Editing a helical minibinder against a four helix bundle protein

The target, a four helix bundle protein from the Parcubacteria group: MNTNQEVTPPPKLSGIASKLLTIYVEWQQYIHGLPKTLRHSLGIGIDKLFADIIGLTAEAQFSPKEMRIIPVSQAIIKNDTLKFMLYVLFELKGINSKKFLSLSIKIEEVGRMLYGWKNQCPKIPIPKPAVAIETKPH

The starting binder, 74 residues long: MTAVERFFEAAEEYRRQLLRAAAKTPEGEEIARELRRAWGPLLARRGRATVVDIGAFFLLLVRLYYRLERRRRR

Predicted starting complex, target first:
């Protein structure tokens, strides 16, 4: 853990959630340097995306295994949106290429971790119609 | 116990830990005040809070933790 003796880390969260918190700390260092208009538009949106992804990964961790694929899949979508919003912020000169690359590399790593988690989730069975293909190819 | 309830309990534990750390420093009183201001509304909505609401509170805890850490280094 990166936290020292003053504040212990939160109760055990997934490795994904822990990595997201690390990225969020870096982002907080950058958001304070944004022009007011960008901070109140893209900055707020990016903050909300971090909250969304943290909440979804926690939901997945605390759900029964058979129910995890839904919040994990939603987290993947939000993580991709986060990367895109940071790219937009970079294009608008809110952060430089070094800051964007530093965040983007770690967000891509989170994306790979989420996709790996999704691949380990049990699939939710799709209800079969009574007249489906199963009755035909006997 | 639901995923929301389990995540809320995790937030409660982290909140308590941050309050203990804040009590050890002079600047901790302002952190404790800000934390109480945010905690009351979340607690009042416990049965209706979403995982996103709790996630936002977790991110506040992280910001306050790093504010406390930054002041100690100065």
């Amino acid at each position: 853990m990166n936290t020292n003796q003053e504040v212990t880390p939160p109760p055990k969260l997934s490795g994904i959630a822990s990595k997201l918190l690390t990225i969020y700390v870096e982002w907080q260092q950058y958001i304070h340097g944004l022009p007011k208009t960008l901070r109140h538009s893209l900055g707020i949106g990016i903050d909300k995306l971090f909250a969304d992804i943290i909440g979804l990964t926690a939901e997945a961790q605390f759900s029964p295994k058979e129910m995890r694929i839904i919040p994990v899949s939603q987290a993947i979508i939000k993580n991709d949106t986060l990367k895109f919003m940071l790219y937009v912020l970079f294009e608008l000169k809110g952060i430089n290429s070094k800051k964007f690359l530093s965040l983007s590399i770690k967000i891509e790593e989170v994306g790979r971790m989420l996709y790996g988690w999704k691949n380990q989730c049990p699939k939710i069975p799709i209800p079969k119609p009574a007249v489906a293909i199963e009755t035909k190819p006997h | 116990m639901t995923a929301v309830e389990r995540f809320f309990e995790a937030a409660e534990e982290y909140r308590r830990q941050l309050l203990r750390a804040a009590a050890k420093t002079p600047e901790g009183e302002e952190i404790a005040r800000e934390l109480r201001r945010a905690w009351g509304p979340l607690l009042a909505r416990r049965g209706r809070a979403t995982v996103v609401d709790i996630g936002a509170f977790f991110l506040l805890l992280v910001r306050l933790y790093y504010r406390l850490e930054r002041r100690r280094r100065r």

The site on the target combines a helical surface, including Leu21, Tyr24, Val25 and the stretch from Asp47 to Phe62, with a loop running from Val7 to Leu13. The binder meets it mainly with its first and third helices. All structures and changes in binding here are computed, not measured. Every edit is in the binder, and each mutant is compared with the reference, the best design so far, which is initially the starting binder.

The first mutant combines Tyr14Phe and Leu59Gln. Tyr14, in helix 1, rests on target Pro10, and Leu59, in helix 3, sits against target Tyr24, Phe50 and Ala51. Should the binder carry both edits, its affinity for the target is predicted to fall sharply. No reliable bound arrangement emerges. A polar amide may suit that hydrophobic patch poorly, though the lost tyrosine hydroxyl could also matter.

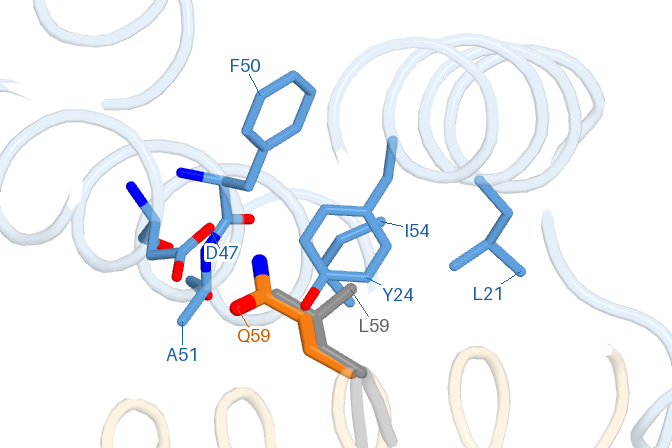
Leu59Gln overlaid on the reference pose near target Tyr24, Phe50 and Ala51, with the old side chain gray, the new one orange and target residues blue. These views use one predicted model apiece and draw its polar contacts as dashes; the discussion ignores those that don't recur across predictions.

Next come Ala3Ser, Ala10Pro and Leu18Met, all in helix 1. Ala3 contacts target Glu59 and Phe62, Ala10 grazes target Pro11, and Leu18 has no consistent contact. These substitutions greatly reduce predicted affinity, and the binder's placement becomes uncertain. Proline in mid-helix breaks backbone hydrogen bonding, which makes it a plausible but unisolated cause.

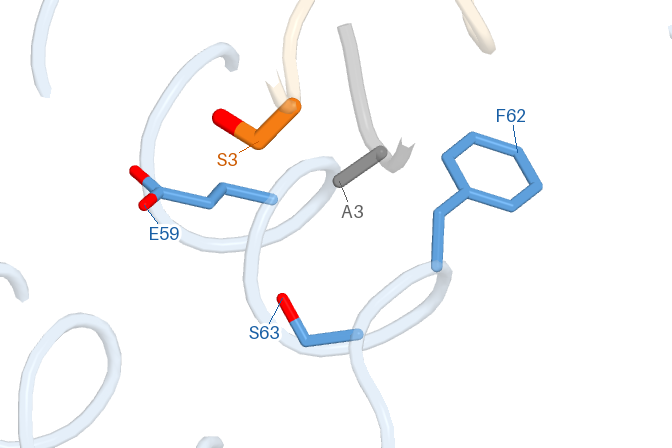
Ala3Ser overlaid on the reference pose beside target Glu59, Phe62 and Ser63.

Another mutant joins Val51Ile, Leu59Gln and Glu69Asp in helix 3. Val51 lies on target Gly55 and Glu59, Leu59 occupies the patch by target Tyr24, and Glu69 makes no lasting contact. If the binder takes on these edits, its modelled engagement will likely be severely impaired. The pose is unresolved. Glutamine at 59 is shared with the first mutant, so suspicion falls there.

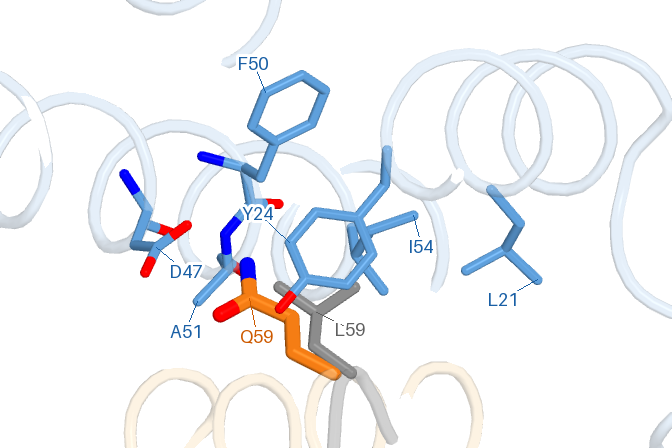
Leu59Gln overlaid on the reference pose among target Leu21, Tyr24, Phe50 and Ala51.

Ala3Met, Ala10Val and Tyr66Leu follow. The alanines lie by target Glu59 and Phe62 and by target Pro11, respectively, while Tyr66 in helix 3 covers target Val25. Computed for this set: much weaker binding, with no dependable pose. Larger side chains might crowd helix 1 against the target, but there are no contacts to check this against.

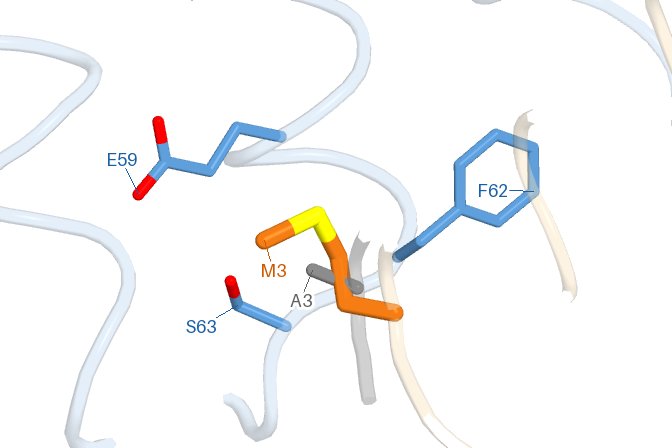
Ala3Met with target Glu59, Phe62 and Ser63.

Val52Phe, Leu59His and Glu69Tyr put rings into helix 3. Val52 touches target Asp52, Leu59 meets target Tyr24, Phe50 and Ala51, and Glu69 is not steadily engaged. In their presence, predicted binding appears greatly diminished, and the complex is poorly defined. Polar histidine on the hydrophobic patch and bulky phenylalanine beside an aspartate are both possible causes.

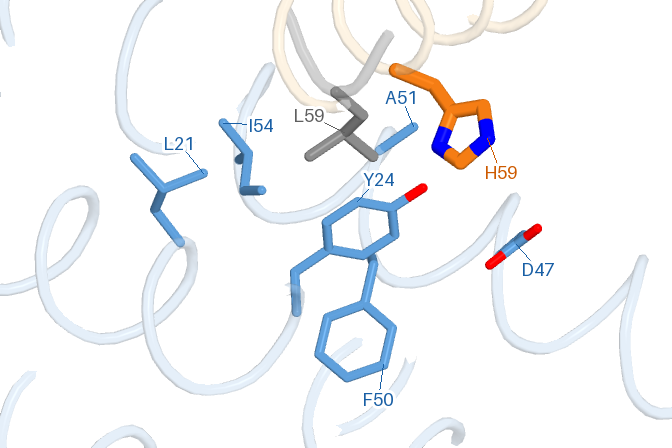
Leu59His with target Tyr24, Phe50 and Ala51.

Val52Ser is tried alone, replacing the valine that lies against target Asp52. Should the binder carry it, affinity is expected to rise. The serine keeps that contact and forms hydrogen bonds with target Lys48 and Asp52. A small hydroxyl probably suits these charged neighbours better than valine's methyl groups do. This mutant becomes the reference.

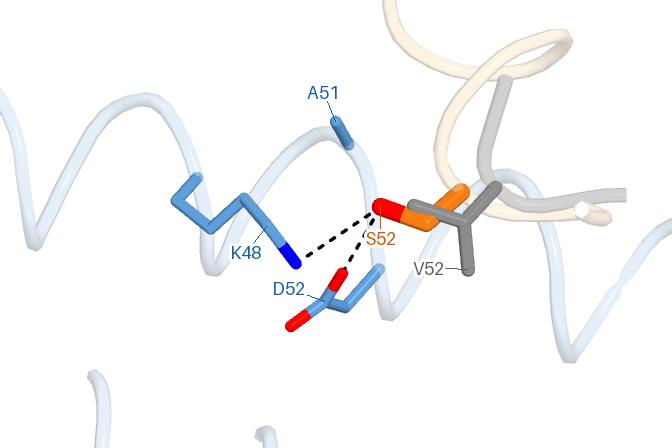
Val52Ser with target Lys48, Ala51 and Asp52.

The next pair is Phe7Val and Tyr65Leu. Phe7, in helix 1, leans on target Ala58 and Phe62, and Tyr65, in helix 3, lies along the target loop from Val7 to Pro10. The pair reduces predicted affinity. The new valine keeps both partners, but the leucine loses steady hold of the loop. Binder Ala10 gains target Phe62, while binder Ala3, Ala21 and Ser52 lose packing against target Glu59, Val7 and Asp52, respectively. Smaller side chains probably cover less surface, though their effects cannot be separated.

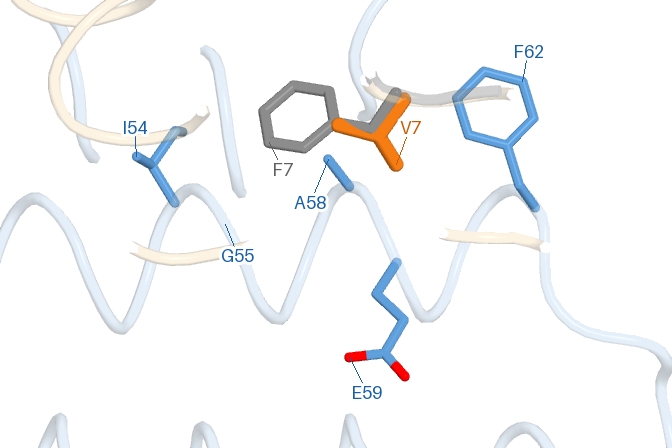
Phe7Val with target Ala58 and Phe62.

Tyr66Leu now appears alone, changing the residue over target Val25. If the binder takes it on, modelled engagement will likely be impaired. Leucine still touches Val25, so the contacts do not explain the decline. The broader ring may simply cover that spot better.

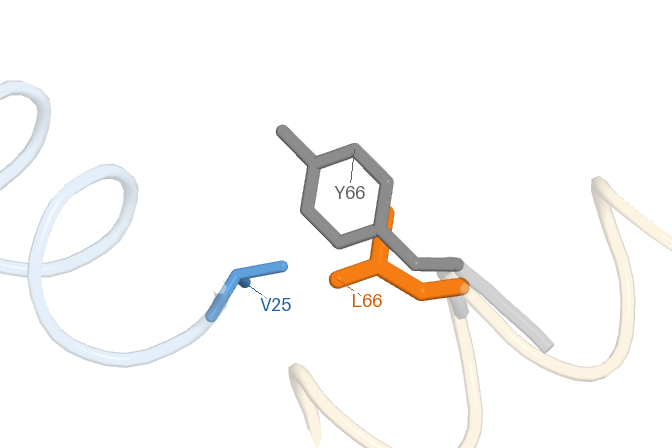
Tyr66Leu with target Val25.

Ser52Trp, Leu59Val and Tyr65Trp alter the residues facing target Lys48 and Asp52, the patch by target Tyr24, and the target loop, respectively. Computed for these edits: far weaker binding. No trustworthy pose results. Tryptophan lacks the serine hydroxyl and valine has less reach than leucine, and either could contribute.

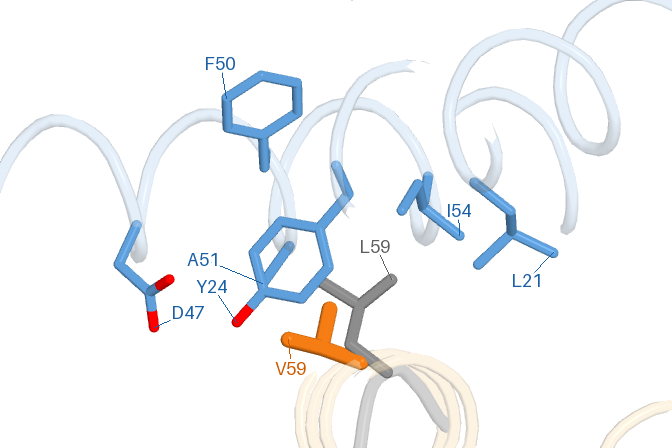
Leu59Val with target Tyr24, Phe50 and Ala51.

Then come Phe7Asp, Val51Tyr and Val62Phe. Phe7 contacts target Ala58 and Phe62, Val51 contacts target Gly55 and Glu59, and Val62 in helix 3 contacts target Leu21. With these present, predicted binding appears much diminished, and the binder finds no settled position. A carboxylate on nonpolar surface near target Glu59 is a likely liability, and either new ring might crowd the interface.

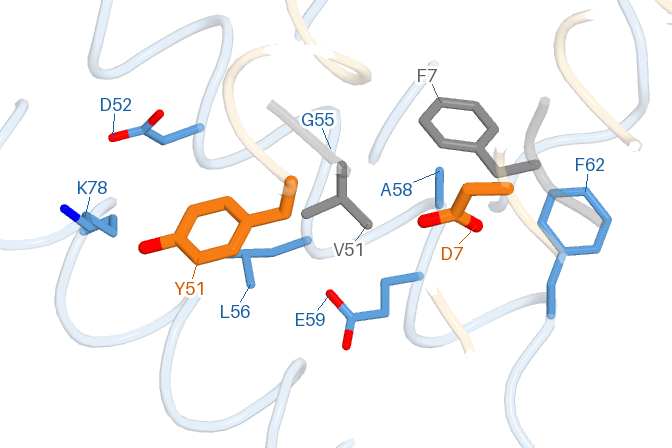
Val51Tyr and Phe7Asp with target Gly55, Ala58, Glu59 and Phe62.

Ala3Pro, Arg6Lys and Glu69Lys are combined next. Ala3 meets target Glu59 and Phe62, Arg6 also lies on that phenylalanine, and Glu69 only brushes target Val7. Should the binder carry all three, its predicted affinity will rise. Pro3 keeps alanine's partners and adds target Ser63, while the lysines make the same contacts as their predecessors. Proline is readily accommodated in a helix's first turn and may add useful packing here, but no edit can be credited alone. All three enter the reference.

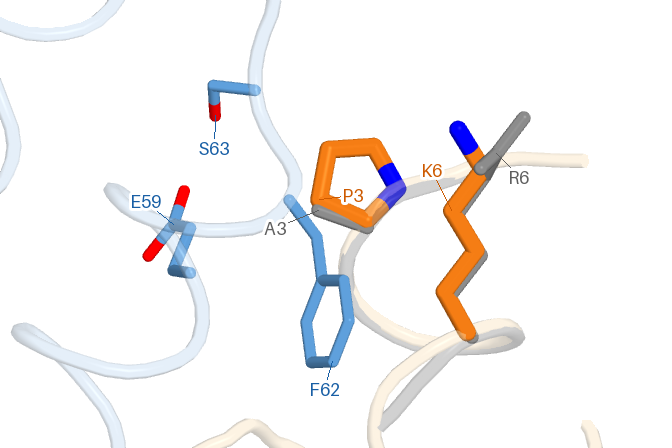
Ala3Pro and Arg6Lys with target Glu59, Phe62 and Ser63.

Leu59Val by itself changes the side chain against target Tyr24, Phe50 and Ala51. The substitution greatly reduces predicted affinity and leaves no credible pose. Valine is also hydrophobic, so leucine's length and shape seem to matter, perhaps along with its stronger preference for helices. This edit could be enough to explain the earlier mutant that contained it.

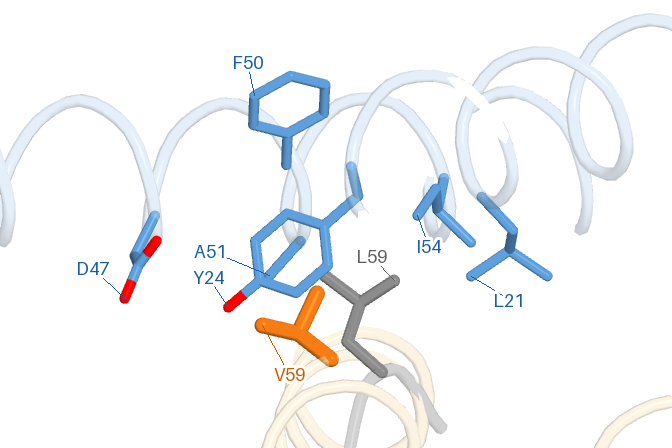
Leu59Val with target Leu21, Tyr24, Phe50 and Ala51.

Pro3Ile, Ala56Leu and Tyr65His follow. Pro3 touches target Glu59, Phe62 and Ser63, Ala56 in helix 3 skims target Ala51, and Tyr65 lines the target loop. If the binder takes on these edits, its modelled engagement will likely be badly impaired. The pose cannot be pinned down. Extra bulk at 3 or 56, or a smaller, more polar ring at 65, might be responsible.

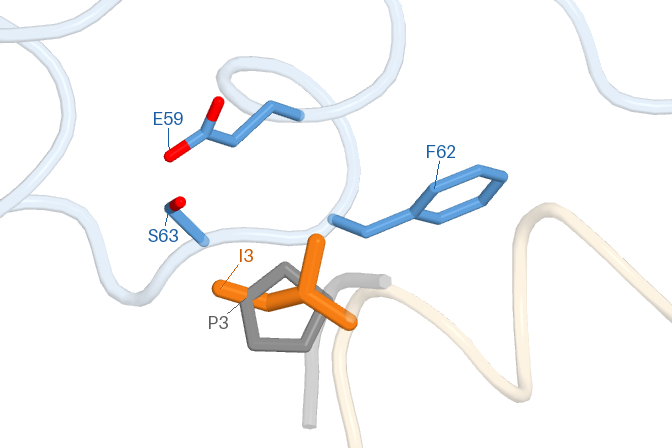
Pro3Ile with target Glu59, Phe62 and Ser63.

Val51Phe and Val62Ala enlarge one helix 3 residue and shrink another. Val51 sits on target Gly55 and Glu59, and Val62 on target Pro10 and Leu21. Computed for the pair: tighter binding. Phe51 additionally reaches target Ala58, while Ala62 retains only target Leu21. Binder Pro3 loses target Glu59, binder Tyr14 loses target Pro11, and binder Arg63 loses its hydrogen bond to target Tyr24. The ring plausibly fills the open space above the glycine, and alanine may let the helix settle closer. Neither is tested alone, and both join the reference.

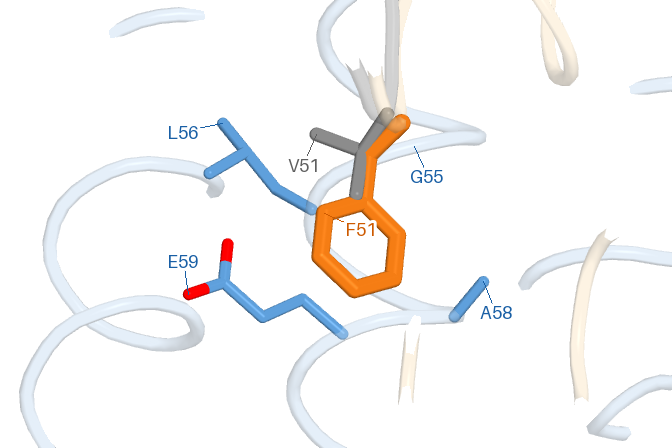
Val51Phe with target Gly55, Ala58 and Glu59.

The next mutant carries Ala10Gln, Ala38Lys and Arg73Glu. Ala10 now rests on target Lys12, while Ala38 in helix 2 and Arg73 in the tail have no regular contact. In their presence, predicted binding appears diminished. Gln10 hydrogen bonds to the backbone of target Lys12 and touches target Phe62, and the other two stay disengaged. These contacts do not account for the decline, and a new hydrogen bond evidently need not mean a better design.

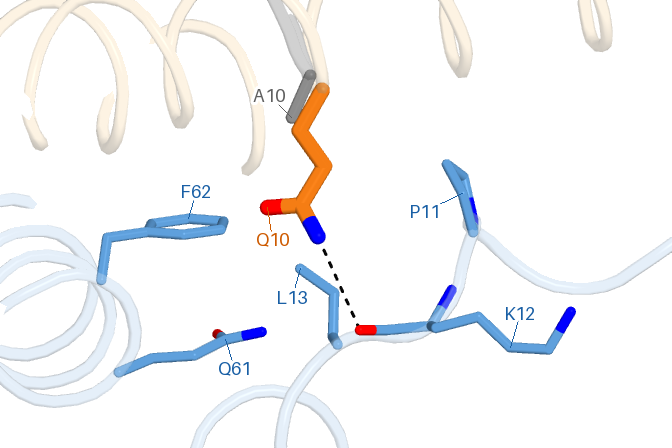
Ala10Gln with target Pro11, Lys12 and Phe62.

Ala21Glu is paired with Leu59Thr. Ala21, in helix 1, has no stable contact in this reference, and Leu59 still meets target Tyr24, Phe50 and Ala51. Should the binder carry both, affinity is predicted to fall steeply. The binder shifts, and Glu21 touches target Val7, but Thr59 keeps only target Tyr24 and binder Phe51 loses target Ala58. Short, polar threonine probably underfills the patch, in keeping with the other replacements at 59.

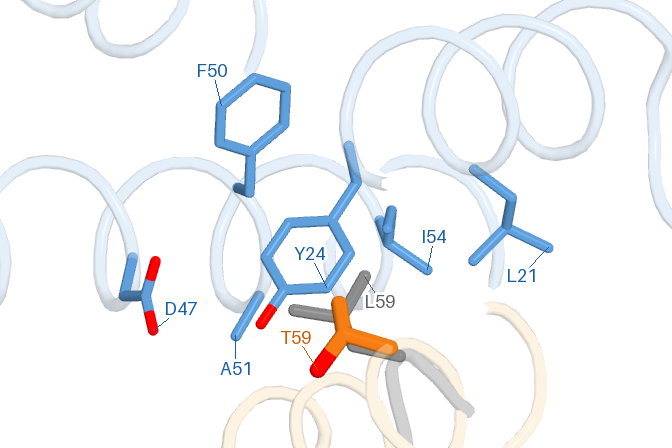
Leu59Thr with target Tyr24, Phe50 and Ala51.

The best design overall carries Ala3Pro, Arg6Lys, Val51Phe, Ser in place of Val52, Val62Ala and Glu69Lys. It has a confidently modelled interface and is predicted to bind far better than the start.

Its sequence: MTPVEKFFEAAEEYRRQLLRAAAKTPEGEEIARELRRAWGPLLARRGRATFSDIGAFFLLLARLYYRLKRRRRR

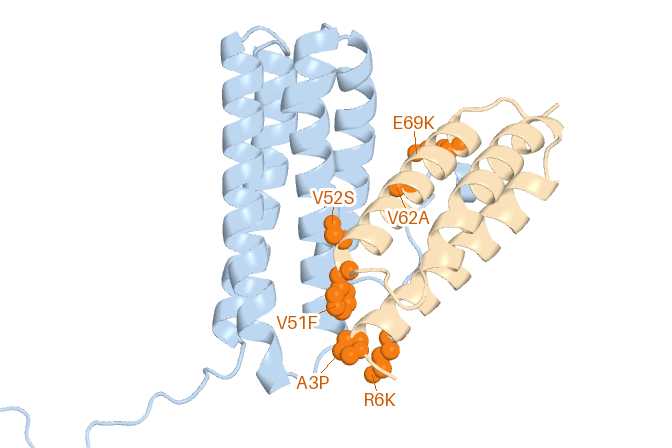
The final complex, with the target pale blue, the binder pale orange and the side chains that differ from the start as orange spheres.

For this target, the predictions favor leucine at binder position 59, against target Tyr24, Phe50 and Ala51, and a small hydrogen-bonding serine at 52, facing target Lys48 and Asp52. They also favor keeping tyrosine at 66, which in the final design covers target Val25 and hydrogen bonds to target Gln29. Single edits support each of these choices.

With evidence only from combined edits, they favor phenylalanine at 51 over target Gly55 and Ala58, together with alanine at 62 by target Leu21. The same holds for Pro3, Lys6 and Phe7 around target Phe62, and for Tyr65 on the target loop, which binder Tyr14 and Phe58 also contact. The changes to avoid are shorter or polar residues at 59 and leucine at 66, and, less certainly, bulky rings at 52, loss of the aromatic side chains at 7 and 65, and proline in the middle of helix 1.